# Swapping side chains in a minibinder against a Sel1 repeat protein

Our target was a Sel1 repeat family protein from Nitrospiraceae.

Target sequence: MQLRFLIPLVLSVVSLTLPAWADFQAGMNAKNRGDFEKALREWQPLAEQGDARAQFYLGLLHQNGDGIPQSNEKAREWYEKSAAQGEANAQFYLGLLSAFGQGGPIDLVQAYMWYSLAAENGHPRGALNRSDLARQMKPAQITEAQKRAKEWKTRTPGL

Starting binder, a minibinder of 65 residues: MIEAVLRSEDRNELEVALKYLFRKIGVSAEEIRKIISKLNIKDLKKMIKILTPIVKKLEKEKKKQ

The two are predicted to dock like this:
């Protein structure tokens, strides 16, 4: 075996160990074309392996019924896994679903908590929606939501 | 919570709010999905603006009882 053949082989194996990002982008390209069945096929295994971005977009496919039967409950399940990893879009959408009672009961305390976490993780609409929601909340509900957000952060260190 | 939504250009956020408003006036999930699938962002915002005062009025009447 000549050494000059080992270098290209090693580089090929290294390239194969980085496919997760490429598979995620293939899902985005498919979604942007409206090929939701392909988007689902690309994101499902990544989401099952714990990729927070894939979990968010899989939740979005369930929420919209794109390539899969519509289900707010399944969307929430995937968003919760993604949000637990600090994914700001998933945190924002959990706030949104909680505020409007989709995939579960209306829960303004939970909505405020998720909007707060989304804002802290950089979501551009988190603070706006939280402030708008607060106008419909009692002070005790806001205090409870702030307590829950603080407790959530201590249970998920490093996020 | 409606005012922040109307500032959004995120179709998914607008749809969540509109689905809520339709449910409050008794529209079935099947009919909601059919209606929303035909609306662009501009129409979603128009519907939200039309339905919001209706739902608020219904909620006030329930409180008076």
């Amino acid at each position: 075996m000549q050494l000059r053949f080992l270098i290209p082989l090693v580089l090929s194996v290294v390239s194969l160990t980085l496919p997760a990002w490429a598979d995620f982008q293939a899902g985005m390209n498919a979604k942007n074309r409206g090929d939701f069945e392909k988007a689902l096929r690309e994101w499902q295994p990544l989401a099952e392996q714990g990729d927070a971005r894939a979990q968010f977009y899989l939740g979005l496919l369930h929420q919209n019924g794109d390539g899969i039967p519509q289900s707010n409950e399944k969307a929430r399940e995937w968003y919760e896994k993604s949000a637990a990893q600090g994914e700001a879009n998933a945190q924002f959408y959990l706030g949104l679903l909680s505020a409007f009672g989709q995939g579960g009961p209306i829960d303004l305390v939970q909505a405020y908590m998720w909007y707060s976490l989304a804002a802290e993780n950089g979501h551009p609409r988190g603070a706006l929606n939280r402030s708008d929601l607060a106008r419909q909340m009692k002070p005790a509900q806001i205090t409870e939501a702030q307590k829950r957000a603080k407790e959530w952060k201590t249970r998920t260190p490093g996020l | 919570m409606i005012e922040a939504v109307l500032r959004s250009e995120d179709r998914n956020e607008l749809e969540v709010a509109l689905k809520y408003l339709f449910r409050k006036i008794g529209v079935s999930a099947e009919e909601i999905r059919k209606i929303i699938s035909k609306l662009n962002i501009k129409d979603l915002k128009k519907m939200i603006k039309i339905l919001t005062p209706i739902v608020k009025k219904l909620e006030k009447e329930k409180k008076k009882q």

Every structure and binding outcome here came from computational prediction, and none was measured.

## M1R+A4M+E13P

Applied to the starting binder, M1R+A4M+E13P was predicted to be highly detrimental to binding. The mutant could not be placed reliably, so let's look at what it replaced. The binder's Met1 had rested against the target's Ala99, Phe100 and Leu133, and its Ala4 against Leu128, Asn129 and Asp132. Glu13, in the binder's second helix, had lain along the target's Phe92 and Leu96, with a salt bridge to Arg125 and a hydrogen bond to Asn129.

Proline can make neither of those bonds and tends to disrupt helices. That made it a suspect, but we could not separate three simultaneous swaps.

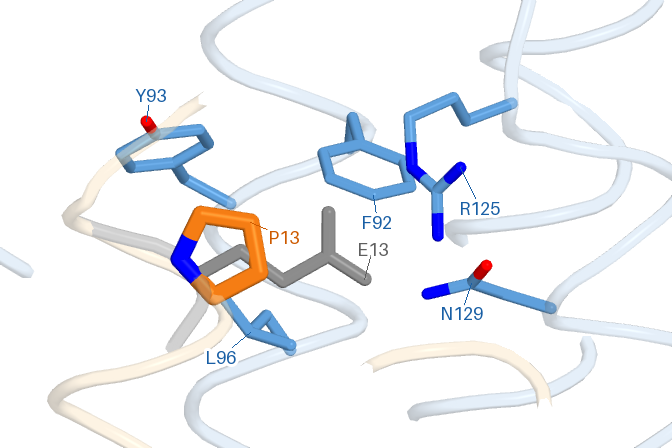
E13P laid onto the earlier design's pose near the target's Phe92, Leu96, Arg125 and Asn129, with the old side chain gray, the new one orange and target residues blue. The close-ups each come from a single predicted structure, whose polar contacts are dashed; the discussion ignores those that don't recur across predictions.

## Y20L

The Y20L mutant was predicted to bind far less strongly than the incumbent, our best design so far. Tyr20, in the binder's second helix, had leaned on the target's Phe100, and with leucine there no dependable pose emerged. Leucine is hydrophobic too, but it is shorter and lacks both the flat ring and the hydroxyl. We could infer that greasiness alone was not enough here.

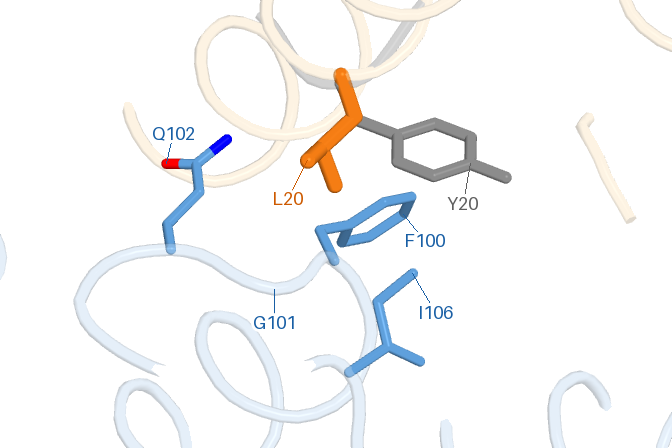
Y20L laid onto the earlier design's pose, beside the target's Phe100, Gly101, Gln102 and Ile106.

## A4I+D10N+Y20H

For A4I+D10N+Y20H, the computed effect on binding was strongly unfavorable. Again, the position of the binder was uncertain. Its Ala4 had sat close enough to the target's Arg125 and Asp132 for backbone hydrogen bonds, so a bulky isoleucine may have crowded that spot. The binder's loop residue Asp10, which had hydrogen-bonded to the target's Tyr93, lost its charge, while histidine offered the target's Phe100 a smaller, more polar ring. Any of these could have contributed.

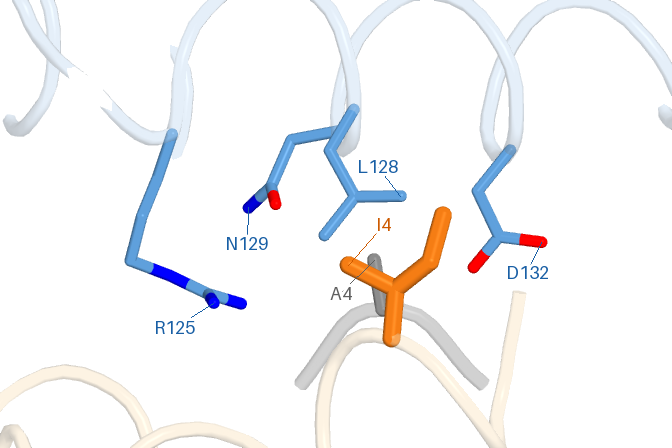
A4I laid onto the earlier design's pose, among the target's Arg125, Leu128, Asn129 and Asp132.

## M1N

With M1N, predicted binding came out much weaker than for the incumbent. Here we had a single swap and a structure to read. The binder's Asn1 kept the backbone hydrogen bond to the target's Asp132, but lost methionine's contacts with Ala99, Phe100 and Leu133. That patch is nonpolar, and a short amide is a poor cover for it. The likely lesson was that the side chain mattered, over and above the backbone bond.

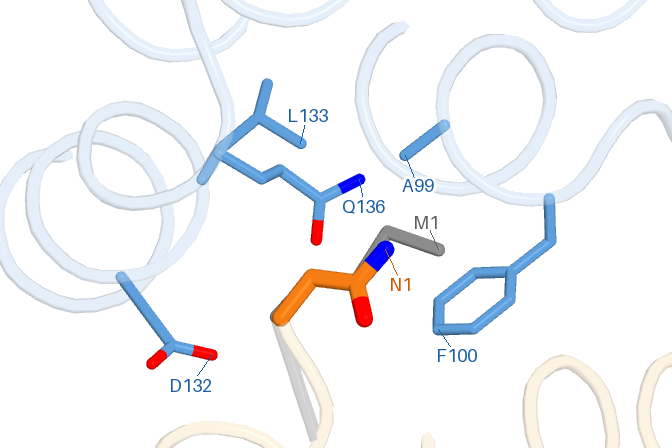
M1N with the target's Ala99, Phe100, Asp132, Leu133 and Gln136.

## E3A

Benchmarked against the incumbent, the E3A mutant ranked about equally for predicted binding. Glu3, in the binder's first helix, had formed a salt bridge with the target's Arg135, but had also sat near the negative Asp132. Alanine removed both the attraction and the repulsion, and kept the backbone hydrogen bond to Asp132. Perhaps the two effects canceled, or perhaps neither was large. We stayed with the incumbent.

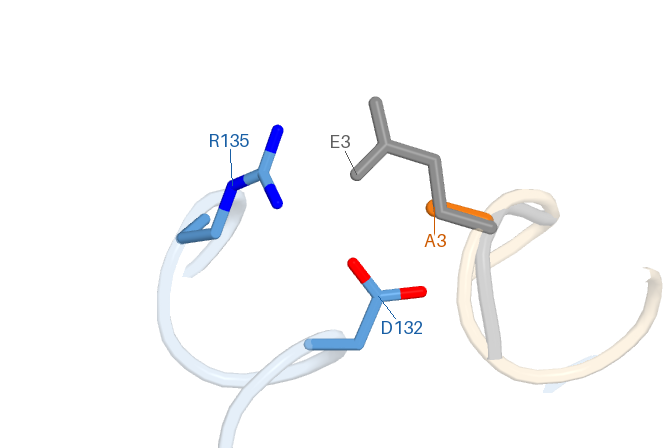
E3A beside the target's Asp132 and Arg135.

## M1R+A4V+K19E

On this binder, M1R+A4V+K19E was predicted to do severe harm to binding. The binder's Arg1 still reached the target's Ala99 and Phe100, even hydrogen-bonding to the Ala99 backbone, but it missed Leu133. Val4 kept alanine's neighbors, yet both it and the binder's Glu3 lost their backbone hydrogen bonds to the target's Asp132.

Further along, the binder's Glu19 settled against the target's Gln102, which the binder's Val16 no longer lay against. Some contacts appeared elsewhere, including one from the binder's Arg33 to the target's Gln70. A loosened grip around the target's Asp132 was a plausible cause, though no single swap could be blamed.

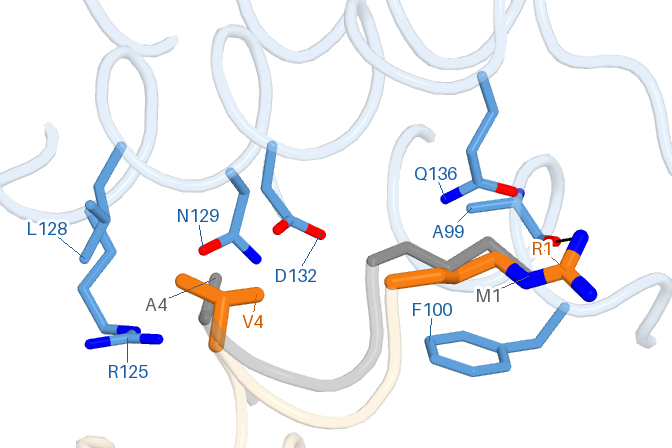
M1R+A4V with the target's Ala99, Phe100, Arg125, Leu128, Asn129 and Asp132.

## K19L

The K19L mutant was predicted to bind more strongly, and it became the incumbent. Lys19, in the binder's second helix, had only grazed the target's Gln63 and Gln102, and leucine only grazed Gln102. Elsewhere, the binder's Arg33 came to rest against the target's Gln70.

These contacts did not really explain the gain, since that Arg33 contact had also appeared in the previous mutant. Leucine suits helices and may have steadied this one, but that was conjecture.

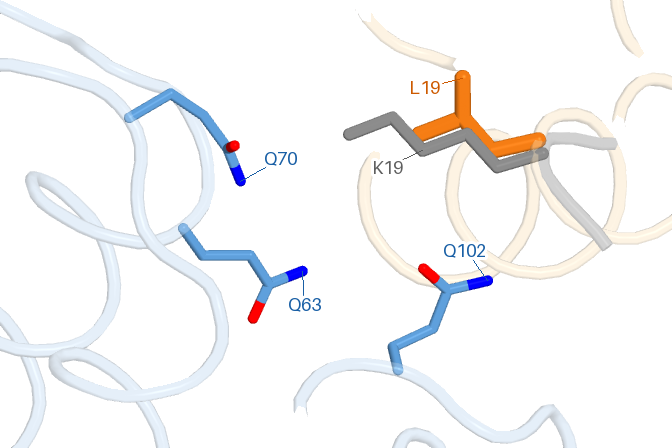
K19L near the target's Gln63, Gln70 and Gln102.

## A4G+R7Y+A17S

The modelled effect of A4G+R7Y+A17S, on the binder now carrying Leu19, was very unfavorable. No trustworthy complex was obtained. Glycine removed the binder's methyl group beside the target's Leu128 and Asn129, and probably made the first helix floppier. Tyrosine put a rigid ring where the binder's Arg7 had lain along Leu128, and serine brought a hydroxyl to where its Ala17 had met the target's nonpolar Phe100. We could not tell which mattered most.

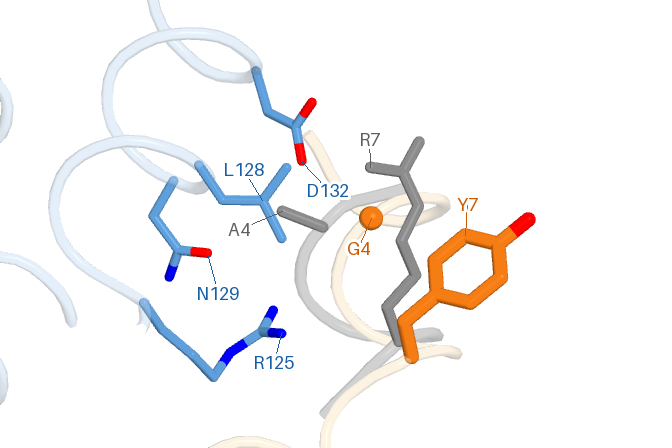
A4G+R7Y with the target's Arg125, Leu128, Asn129 and Asp132.

## E3A on the Leu19 binder

With E3A, computed binding came out about equal to the incumbent's. As before, the binder lost its salt bridge to the target's Arg135 and its like-charge encounter with Asp132, while the backbone bond survived. Seeing this on a second background suggested that the salt bridge was dispensable. The incumbent kept Glu3.

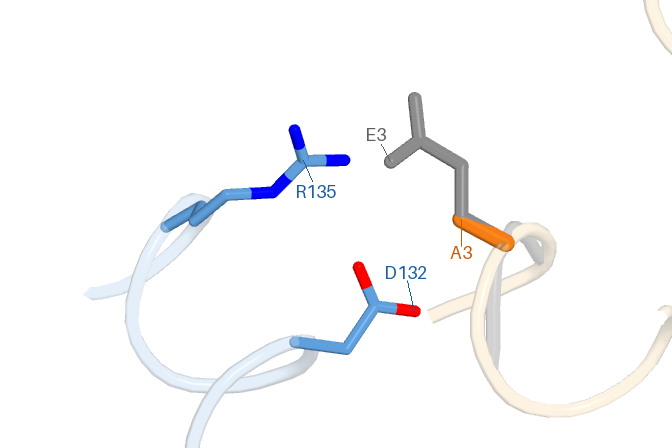
E3A next to the target's Asp132 and Arg135.

## Y20F+R23Y+R33S

Set against the incumbent, Y20F+R23Y+R33S ranked far lower for predicted binding. The binder's Phe20 still met the target's Phe100, so the visible losses lay with the arginines. The binder's Arg23 had hydrogen-bonded to the backbone of the target's Phe100 and Gly101, and its Arg33, in the third helix, to Gln70. Neither replacement held a lasting contact.

Arginine is long, flexible and well suited to reaching carbonyl oxygens, so losing those bonds may have been the cost. We could not rule out a role for the missing hydroxyl at binder position 20.

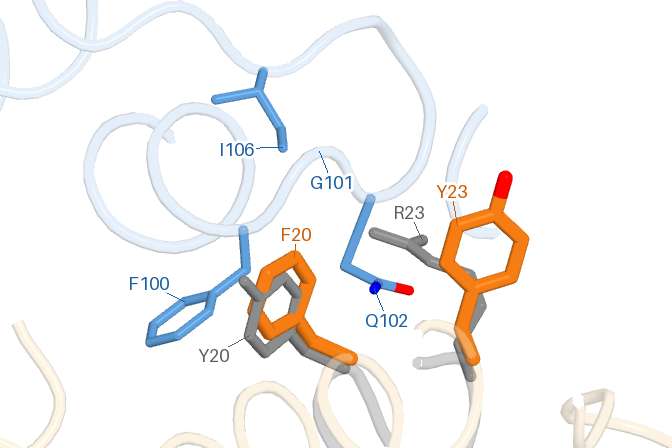
Y20F+R23Y beside the target's Phe100, Gly101, Gln102 and Ile106.

## E15A+V16I+E31K

Applied to the incumbent, E15A+V16I+E31K was predicted to be beneficial for binding, and all three swaps were carried forward alongside Leu19. In the incumbent, the binder's Val16 had touched the target's Leu97 and Phe100. Isoleucine, one carbon larger, gave up Leu97 but spread across Gln63, Tyr93, Leu96 and Phe100. Meanwhile, the binder's Met1 lost touch with the target's Gln136, and its Asn12 lost a hydrogen bond to Tyr93.

Better filling of a largely hydrophobic surface was an attractive explanation. Binder positions 15 and 31 had no persistent target contact before or after. Still, those swaps removed negative charge and might have affected the binder's fold, so we could not credit isoleucine alone.

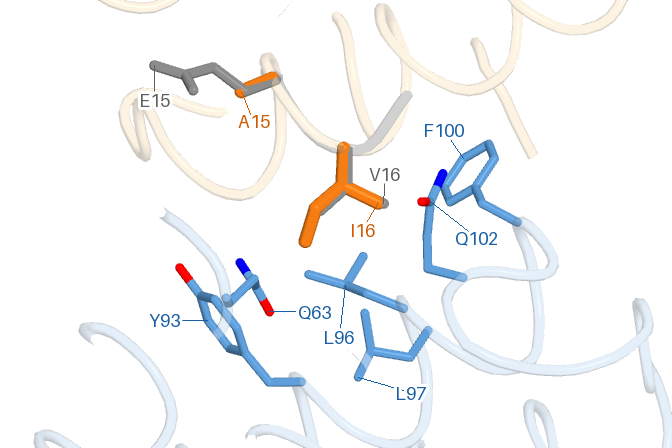
V16I and E15A with the target's Gln63, Tyr93, Leu96, Leu97, Phe100 and Gln102.

## S8T+I16A+R23Q

The S8T+I16A+R23Q mutant was predicted to bind much less strongly than the new incumbent. The binder's Ala16 still touched the target's Phe100 and gained a backbone hydrogen bond to Gln102, but lost Gln63, Tyr93 and Leu96. Its Gln23, shorter than arginine, no longer held the target's backbone at Phe100 and Gly101, and its Val5 also left Phe100.

There were gains: the binder's Thr8 hydrogen-bonded to the target's Arg125, which serine had only brushed, and its Asn12 recovered the bond to Tyr93. Apparently these could not make up for the losses.

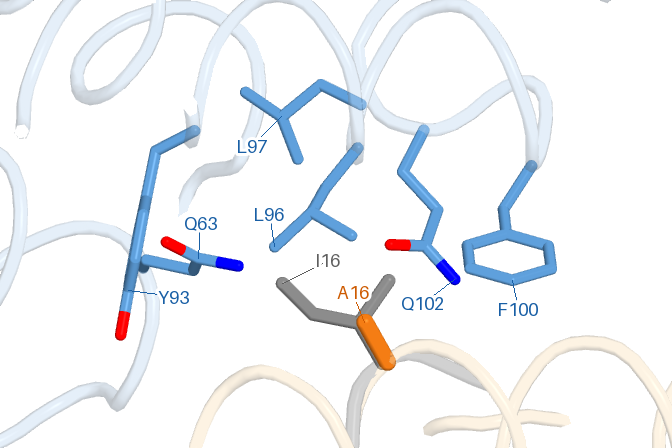
I16A facing the target's Gln63, Tyr93, Leu96, Leu97, Phe100 and Gln102.

## M1D+A4S+E13D

For M1D+A4S+E13D, the predicted effect was sharply unfavorable, and the binder found no convincing placement. In the old pose, its Asp1 would have brought negative charge to a nonpolar patch next to the target's own Asp132. Ser4 added polarity beside the target's Leu128. Asp13 kept glutamate's charge but was a carbon shorter, and may have fallen short of the target's Arg125 and Asn129. These remained guesses about a joint result.

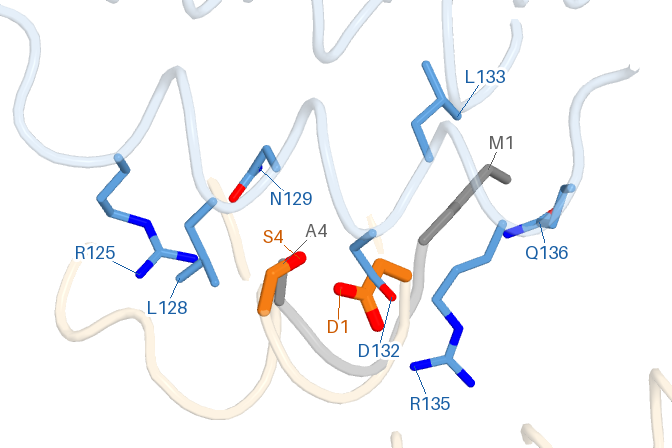
M1D+A4S laid onto the earlier design's pose, near the target's Arg125, Leu128, Asp132, Leu133 and Gln136.

## A17I

With A17I, modelled binding came out far weaker than for the incumbent. Notice that isoleucine still touched the target's Phe100, just as the binder's alanine had. The losses were elsewhere: the binder's Val5 left Phe100, its Ala4 lost the backbone bond to the target's Arg125, and its Glu13 lost the bond to Asn129.

New contacts formed with the target's Gln63, Tyr93 and Gln136, suggesting that the binder had shifted. Most likely there was little room at position 17, and the larger side chain displaced its neighbors.

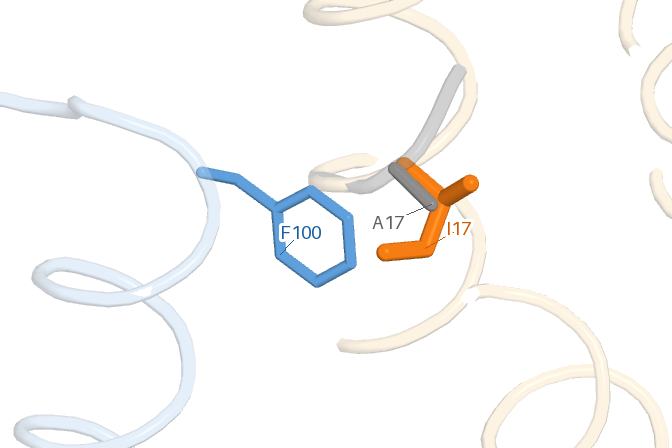
A17I against the target's Phe100.

## R7Q

Compared with the incumbent, R7Q ranked about the same for predicted binding and was not adopted. Both arginine and glutamine at this position in the binder's first helix lay along the target's Leu128. The contact presumably came from the carbon stem they share, with little need for the positive charge.

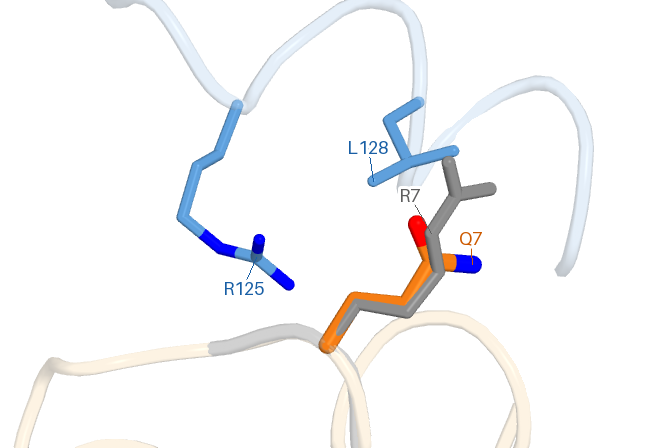
R7Q near the target's Arg125 and Leu128.

## K63A

Applied to this binder, K63A was predicted to be roughly neutral for binding, so the incumbent stood. Position 63 lay in the binder's fourth helix, where neither lysine nor alanine made sustained contact with the target. Little change was what we would expect so far from the interface.

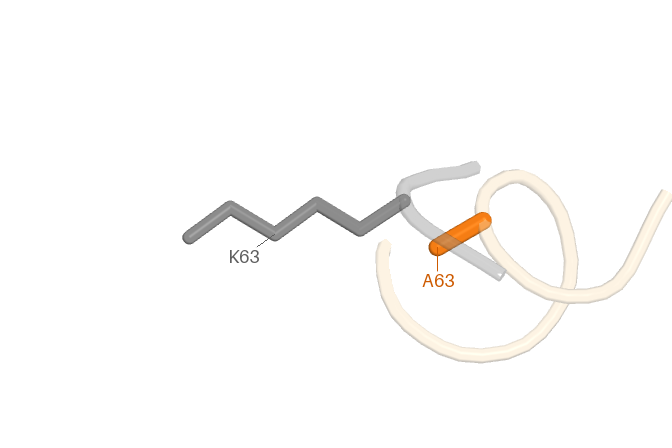
K63A, with no target residue close enough to be drawn.

## The best design and what the target wants

The best design carried E15A+V16I+K19L+E31K. It ranked far above the start for predicted binding, and its interface was modelled with confidence.

Final sequence: MIEAVLRSEDRNELAIALLYLFRKIGVSAEKIRKIISKLNIKDLKKMIKILTPIVKKLEKEKKKQ

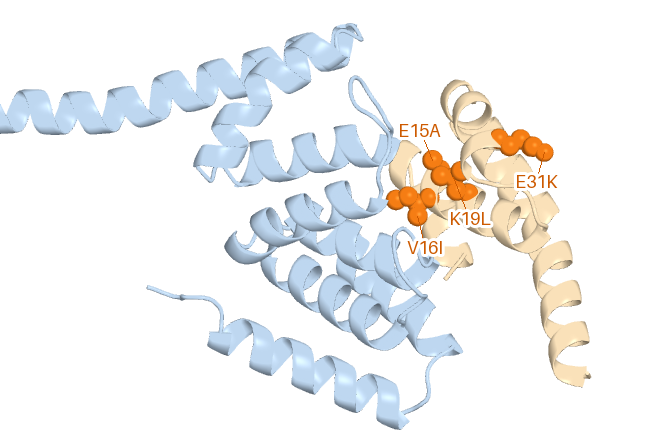
The whole final complex, with the target pale blue, the binder pale orange and the side chains that differ from the start as orange spheres.

So what did the predictions favor? Above all, they favored a well-fitted nonpolar surround for the target's Phe100, supplied by the binder's Met1, Ile2, Val5, Ile16, Ala17 and Tyr20. Single swaps gave the firmest evidence, preferring methionine to asparagine at position 1, small alanine to isoleucine at 17, and tyrosine to leucine at 20. They also preferred leucine to lysine at the peripheral position 19, for unclear reasons. Isoleucine at 16 looked well suited, though it arrived with other swaps.

Around that core, the favored designs kept the binder's Ala4 close to the target's Asp132, its Glu13 reaching Arg125 and Asn129, and its Arg23 holding the backbone of Phe100 and Gly101. Every mutant that changed those positions fared much worse in the predictions, but each carried several swaps, so the case was less direct. Binder positions 3, 7 and 63 tolerated the single swaps tried there.

The predictions therefore argued against a polar residue at binder position 1, extra bulk at 17 and loss of the ring at 20. More tentatively, they argued against replacing the small Ala4 or giving up the long, charged side chains at 13 and 23.